Engineer: The surface this nanobody covers is a beta strand and the helices beside it, on an antibiotic biosynthesis monooxygenase family protein from Pseudomonadota.

The target is: MQNVKIVATIVVKPEYRQELVDEFLQLVFASRKEAGNIRYDLHQDLENPDRVVFFEIWKSQAAVEEHAASPHFQAFLKAIEGKTESVEIVTMRDLSENAAQ

The starting binder is: EVQLVESGGGLVQPGGSLRLSCAASRFTFSDFDTYWVRQAPGKGLEWVSEINKDGDEIKYPDSVKGRFTISRDNAKNTLYLQMNSLRPEDTAVYYCAAKNVNLNSPPFRYREYRGQGTLVTVSS

Computed backbone of the complex, before any changes:
Amino acid sequence: MQNVKIVATIVVKPEYRQELVDEFLQLVFASRKEAGNIRYDLHQDLENPDRVVFFEIWKSQAAVEEHAASPHFQAFLKAIEGKTESVEIVTMRDLSENAAQ
Amino acid sequence: EVQLVESGGGLVQPGGSLRLSCAASRFTFSDFDTYWVRQAPGKGLEWVSEINKDGDEIKYPDSVKGRFTISRDNAKNTLYLQMNSLRPEDTAVYYCAAKNVNLNSPPFRYREYRGQGTLVTVSS
């Protein structure tokens, strides 16, 4: 039985970086409280401070569905409207033996 | 790197016309719904038009309906906005955007891209 892994990459407009990073940290805090969440980590690209990456591990597909419908995920979608250059959220399968946590 | 590059903006008199183009590269344009948004000086973003990936569902807000026509050419990876009967309140930076979103069934995906914008100024 395999966990669900997601990478979300967001390039924010520079004028909104501070505001959006604050919003993203709130998203991390709320998402880690979900019973189905195993990992929810936020990273910033060392060479492009406007580029951030979430790395997520969920217990099941149902857990991801609950996350996508959650008030904090919906608030995140509203907060980024008009403030990003790109958003890419992808679900992935392991090709190597990867850490479960 | 994904690119959306708008062109065709400029200065035009009230009642005039402009045609905006948006050239897409480095993603599968035909898989994406596309739309135009604009931002007038000192204001938030306003949705202007949307056309789905197949070109058969098109939407406009009342503010531009009848004056603006969105179209796309998937073979050329290009989105267009024909703007007629332009008014001073149409003055804005116009942005091309593309989205491919499925949050309803696995595998979940959310991809959205926006261009750098092209300025349209409608003034005497």
């Amino acid at each position: 039985m395999q966990n669900v892994k997601i990478v979300a990459t967001i390039v924010v407009k520079p004028e909104y970086r501070q505001e959006l990073v604050d919003e993203f940290l709130q998203l991390v805090f709320a998402s880690r409280k979900e019973a189905g969440n195993i990992r929810y980590d936020l990273h910033q690209d060392l060479e492009n401070p406007d580029r951030v990456v979430f790395f997520e591990i969920w217990k099941s597909q149902a857990a991801v569905e609950e996350h996508a419908a959650s008030p904090h995920f919906q608030a995140f979608l509203k907060a980024i409207e008009g403030k990003t250059e790109s958003v890419e959220i992808v679900t992935m399968r392991d090709l190597s033996e990867n850490a479960a946590q | 790197e994904v690119q959306l590059v708008e062109s065709g903006g400029g200065l035009v008199q009230p009642g005039g016309s402009l045609r905006l183009s948006c050239a897409a590269s480095r993603f599968t344009f035909s898989d994406f719904d596309t739309y135009w948004v604009r931002q007038a000086p000192g204001k938030g973003l306003e949705w202007v038009s949307e056309i789905n990936k197949d070109g058969d569902e098109i939407k406009y807000p009342d503010s531009v309906k009848g004056r603006f026509t969105i179209s796309r050419d998937n073979a050329k990876n290009t989105l267009y906005l024909q703007m007629n009967s332009l008014r001073p309140e149409d003055t804005a930076v116009y942005y091309c955007a593309a989205k491919n979103v499925n949050l309803n069934s696995p595998p979940f995906r959310y991809r959205e891209y926006r261009g750098q914008g092209t300025l349209v100024t409608v003034s005497s």

How do they meet?

Analyst: Mostly through the binder's CDR3 loop, which pairs backbone to backbone with the target's strand from Glu85 to Thr91 and lays side chains against the helices. Numbering is sequential along each chain, not by antibody convention. All structures and effects of edits are inferred from computation rather than measured.

Engineer: What does the binder edit Pro106Ser do?

Analyst: It ranks better than the start and becomes the best design so far. Both residues rest against the target's Gln61, so the contacts don't explain the gain. Serine may let CDR3 relax where proline's ring constrains it.

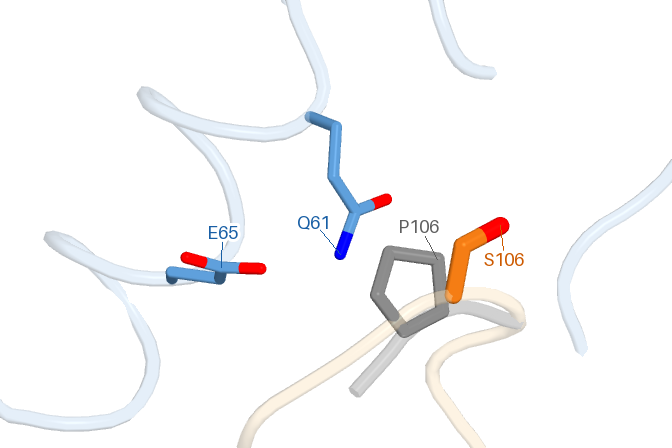
Pro106Ser near target Gln61 and Glu65, with the old side chain gray, the new one orange and target residues blue. Each close-up shows one of several predicted models, with close polar atoms joined by dashes; the text counts only contacts that most of the models share.

Engineer: And adding Phe29Leu with Asn104Phe?

Analyst: The calculation favors this mutant, so both edits join Ser106 in the best design so far. Position 29, in CDR1, has no stable target contact either way. Asn104 only grazes the target's Glu65, whereas phenylalanine lies on the helical Ala68 and Ala69. Covering those small nonpolar residues plausibly helps, though the two edits aren't separated here.

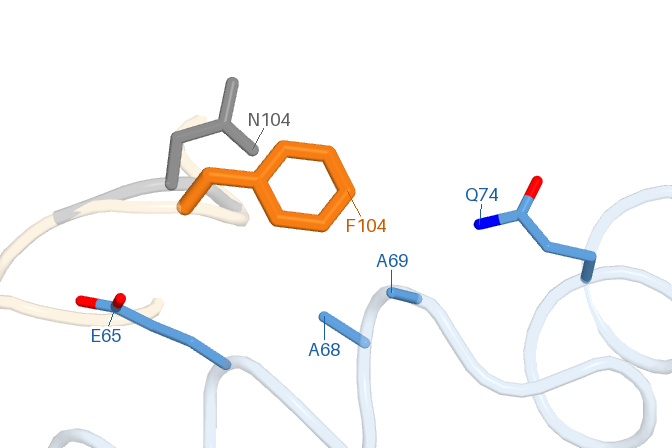
Asn104Phe near target Glu65, Ala68 and Ala69.

Engineer: From there, what about Ser106Pro with Tyr110Leu?

Analyst: It ranks far worse, and the binder can't be placed reliably. Tyr110 normally fits against the target's Leu77, Val87 and Ile89, with a backbone hydrogen bond to Ile89. Leucine may underfill that hydrophobic patch, but the returning proline could also contribute.

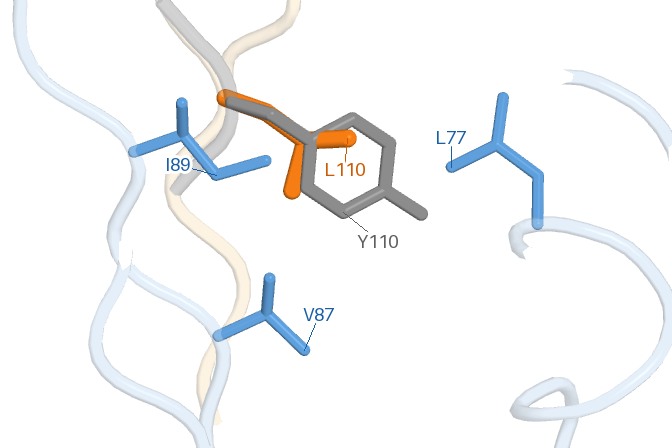
Tyr110Leu beside target Leu77, Val87 and Ile89.

Engineer: How does Phe108Leu with Arg111Met fare?

Analyst: The pair is strongly disfavored. In the best design so far, Phe108 nestles among the target's Ile6, Val64, Ala68, Phe73 and Ile89. Of those, leucine keeps only Val64 and Ile89, suggesting a poorly filled pocket. Met111 leans on the target's Glu88, which arginine only brushes, but the binder's Ser105 loses its backbone hydrogen bond to target Gln61.

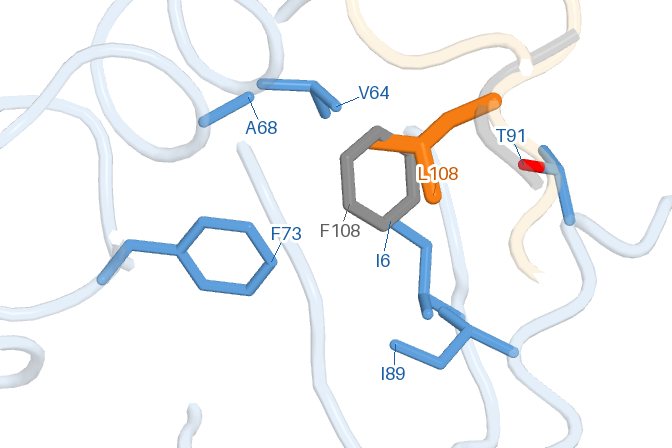
Phe108Leu among target Ile6, Val64, Ala68, Phe73 and Ile89.

Engineer: Leu103Trp together with Phe108Met?

Analyst: They are predicted to impair binding greatly. Tryptophan extends the reach of position 103 from the target's Phe73 to Ala68, Leu77 and Ile89, while Met108 gives up Ala68, Phe73 and Ile89. The binder's Phe104 also leaves its alanines, and Ser105 loses its hydrogen bond. The added bulk may displace neighbors in the loop.

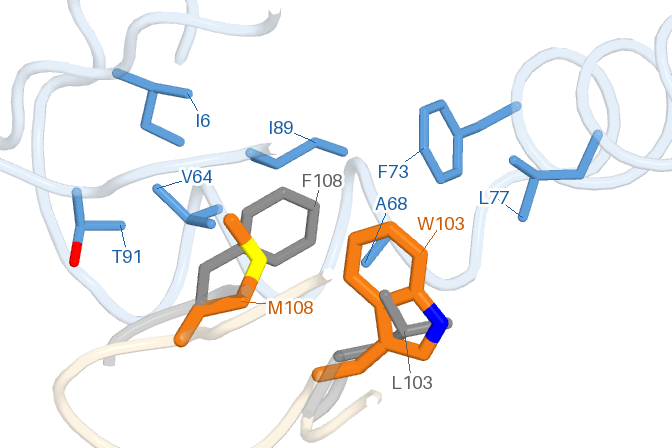
Leu103Trp and Phe108Met amid target Ile6, Val64, Ala68, Phe73, Leu77 and Ile89.

Engineer: What happens with Phe104Asp alone?

Analyst: It ranks worse. Packing on the target's Ala68 and Ala69 disappears, leaving a glancing contact with Glu65. Aspartate seems a poor match for a nonpolar patch beside an acidic residue, which supports a role for Phe104 in the earlier gain.

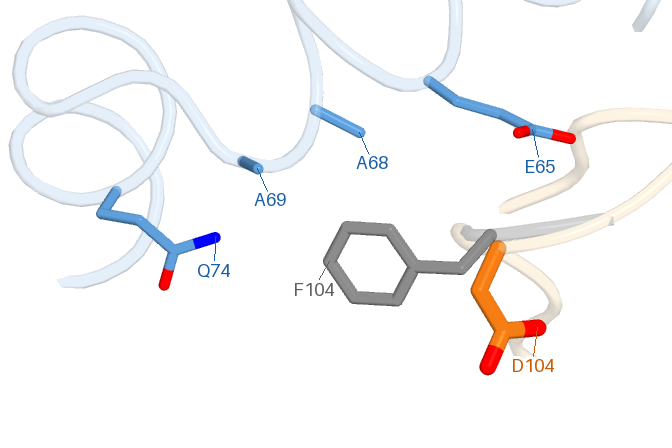
Phe104Asp near target Glu65, Ala68 and Ala69.

Engineer: And Ser105Gln with Pro107Asn?

Analyst: The calculation strongly disfavors them. Gln105 keeps the backbone hydrogen bond to the target's Gln61, and position 107 still just skims Thr91. The binder's Ser106 comes away from Gln61, but that hardly explains so large a drop. Pro107 may help shape the loop.

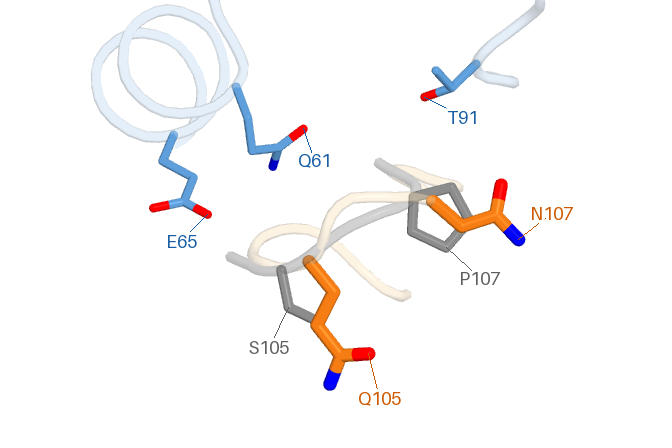
Ser105Gln and Pro107Asn near target Gln61, Glu65 and Thr91.

Engineer: What does Phe108Tyr do?

Analyst: This mutant ranks far worse. The ring still meets the target's Ile6, Val64 and Ile89 but loses Ala68, Phe73 and the backbone-to-backbone bond with Thr91. The binder's Ser106 also slips off target Gln61. Only a hydroxyl is added, so the pocket appears too tight or too nonpolar for it.

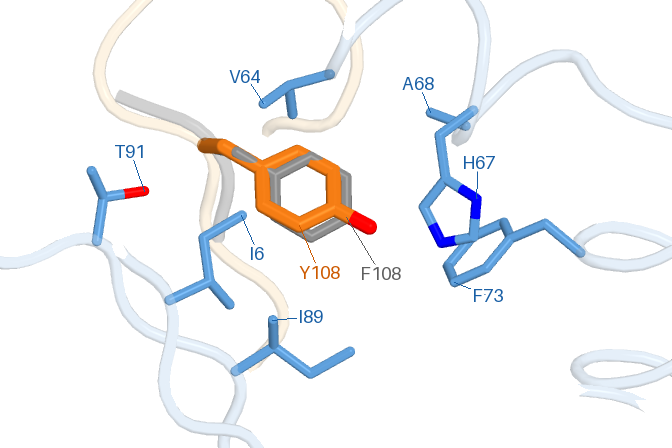
Phe108Tyr among target Ile6, Val64, Ala68, Phe73, Ile89 and Thr91.

Engineer: How about Tyr113Lys?

Analyst: Predicted binding is severely impaired, with no dependable arrangement of the complex. Tyr113 lies across the target's Ser86 and Glu88 and hydrogen bonds to Glu88. Lysine could in principle pair with that glutamate, but a flexible charged chain apparently can't replace the ring and its hydroxyl.

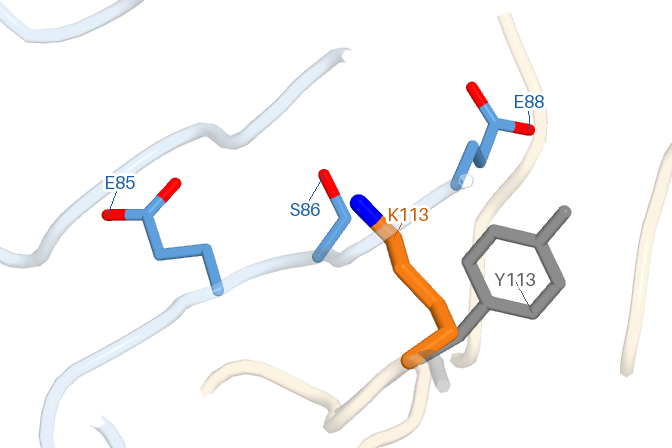
Tyr113Lys laid onto the earlier design's pose, by target Glu85, Ser86 and Glu88.

Engineer: Phe104Tyr combined with Ser106Pro?

Analyst: That ranks far worse. Tyr104 leaves the target's alanines and scarcely reaches Glu65. Pro106 still touches target Gln61, but the binder loses Ser105's hydrogen bond and Phe108's backbone pairing with target Thr91. The hydroxyl, the stiffer loop or both could be responsible.

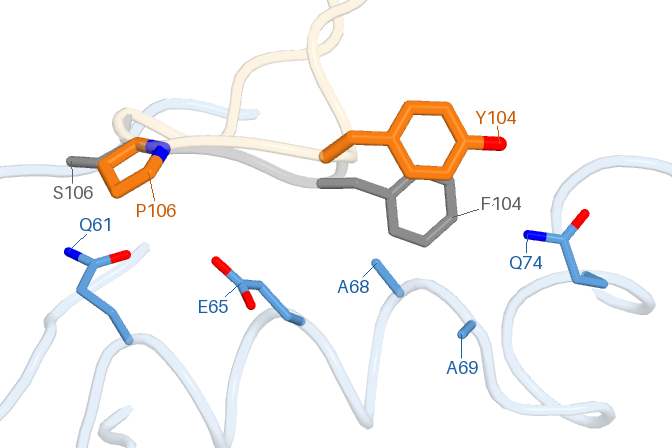
Phe104Tyr and Ser106Pro near target Gln61, Glu65, Ala68 and Ala69.

Engineer: What of Leu103Met with Tyr110Asn?

Analyst: It is heavily disfavored, and the binder's position becomes uncertain. Small, polar asparagine probably can't cover the target's Leu77, Val87 and Ile89 as tyrosine does. Replacing Leu103, which sits on target Phe73, may add to the cost.

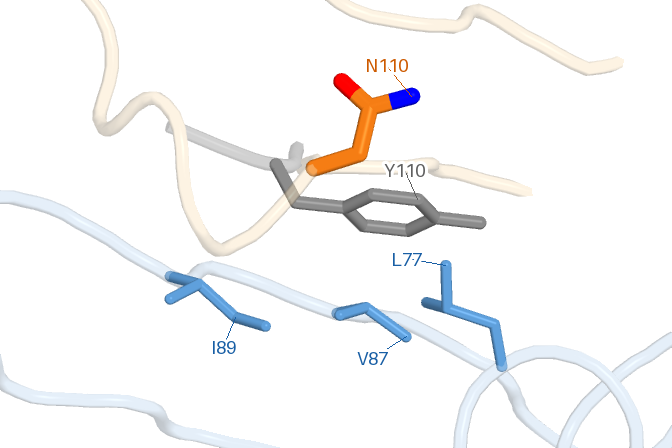
Tyr110Asn laid onto the earlier design's pose, by target Leu77, Val87 and Ile89.

Engineer: And Tyr110Phe by itself?

Analyst: It ranks about the same, so the best design so far keeps tyrosine. Phenylalanine preserves the packing on the target's Leu77, Val87 and Ile89 and the backbone bond to Ile89. The hydroxyl looks dispensable here.

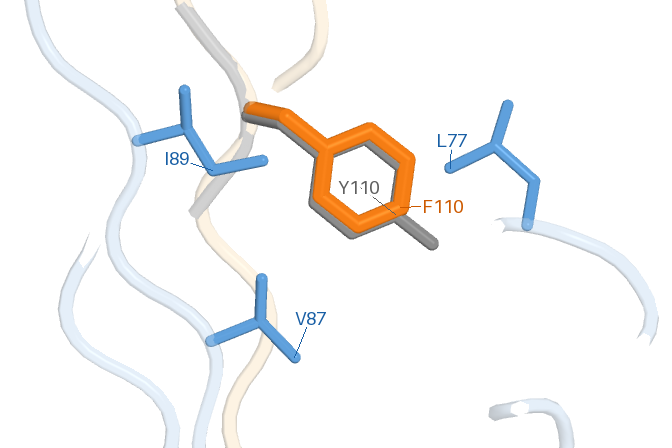
Tyr110Phe beside target Leu77, Val87 and Ile89.

Engineer: How does Ser106Arg with Phe108Tyr come out?

Analyst: Far worse in rank, with no trustworthy placement to show new contacts. Tyr108 is already strongly disfavored alone, so the effect of arginine replacing serine beside the target's Gln61 remains unclear.

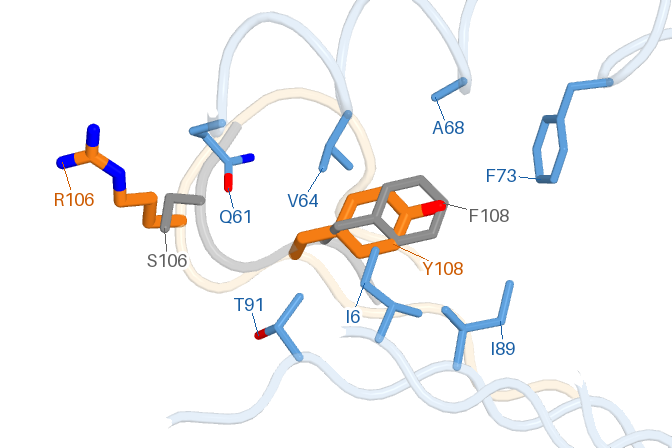
Ser106Arg and Phe108Tyr near target Ile6, Gln61, Val64, Phe73 and Ile89.

Engineer: Pro107Tyr with Tyr113Arg?

Analyst: These edits are predicted to impair binding sharply, leaving no convincing pose. As with lysine, a positive charge may not make up for Tyr113's fit on the target's Ser86 and Glu88. Losing Pro107, despite its faint contact with target Thr91, could matter too.

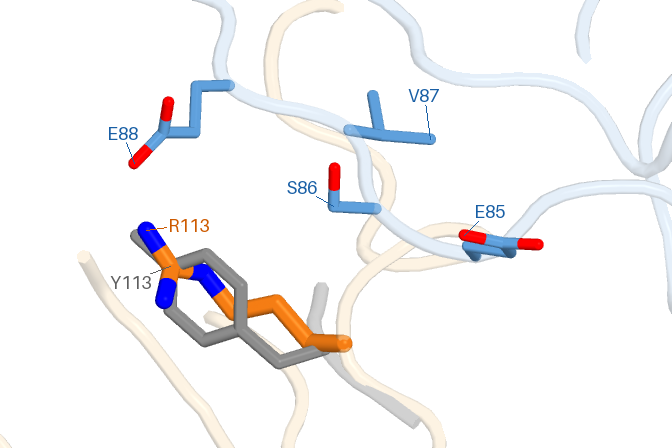
Tyr113Arg laid onto the earlier design's pose, by target Glu85, Ser86, Val87 and Glu88.

Engineer: What does Tyr110Trp give?

Analyst: A mutant that ranks far worse. Tryptophan retains tyrosine's packing and backbone bond and also reaches the target's Ile80, so the contacts don't account for the result. The larger ring may strain the fit.

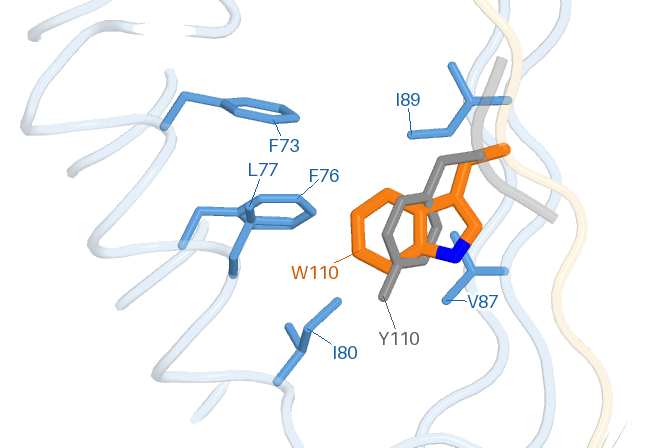
Tyr110Trp among target Leu77, Ile80, Val87 and Ile89.

Engineer: And Phe108Ile with Tyr110Asn?

Analyst: The calculation disfavors it by a wide margin and can't settle where the binder sits. Both rings that meet the target's Ile89 are gone, probably leaving much of the hydrophobic surface between strand and helices unfilled. Neither edit's share can be isolated.

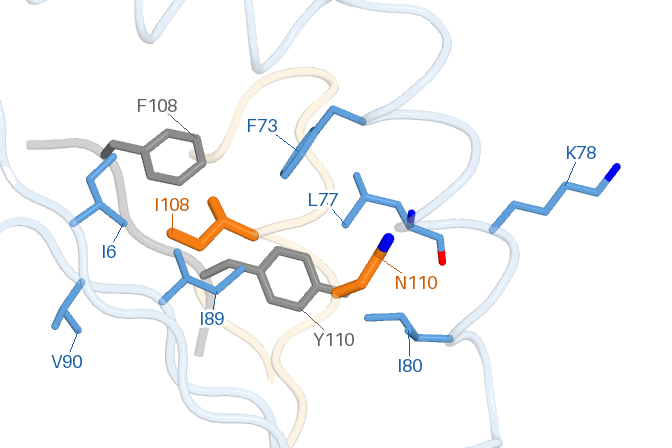
Phe108Ile and Tyr110Asn laid onto the earlier design's pose, by target Ile6, Phe73, Leu77 and Ile89.

Engineer: Which design is best overall?

Analyst: The one carrying Phe29Leu, Asn104Phe and Pro106Ser. It ranks far better than the start, and its interface is predicted with confidence.

Its sequence is: EVQLVESGGGLVQPGGSLRLSCAASRFTLSDFDTYWVRQAPGKGLEWVSEINKDGDEIKYPDSVKGRFTISRDNAKNTLYLQMNSLRPEDTAVYYCAAKNVNLFSSPFRYREYRGQGTLVTVSS

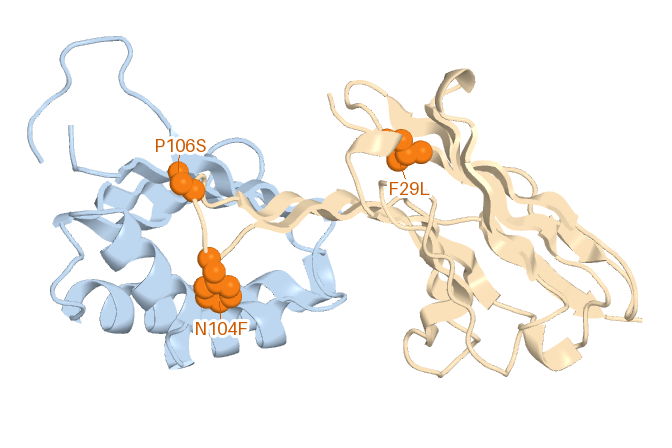
The whole final complex, with the target pale blue, the binder pale orange and side chains that differ from the start as orange spheres.

Engineer: So what does this target want from a binder?

Analyst: The predictions favor backbone pairing along its strand: binder Phe108, Tyr110, Glu112 and Arg114 with target Thr91, Ile89, Val87 and Glu85, respectively. For binder side chains, they favor phenylalanine at 108 in the hydrophobic pocket, tyrosine or phenylalanine at 110, phenylalanine at 104 over the helical alanines, and tyrosine at 113 against target Glu88. Serine is preferred to proline at 106. Leu103, Ser105 and Pro107 are sensible to keep, though they change only alongside other edits.

The things to avoid, by these predictions, are tyrosine at 108, tryptophan at 110, aspartate at 104 and a positive charge in place of Tyr113. Paired edits also argue against nonaromatic residues at 108 or 110. Rings of matching size and polarity appear to count for more than extra contacts.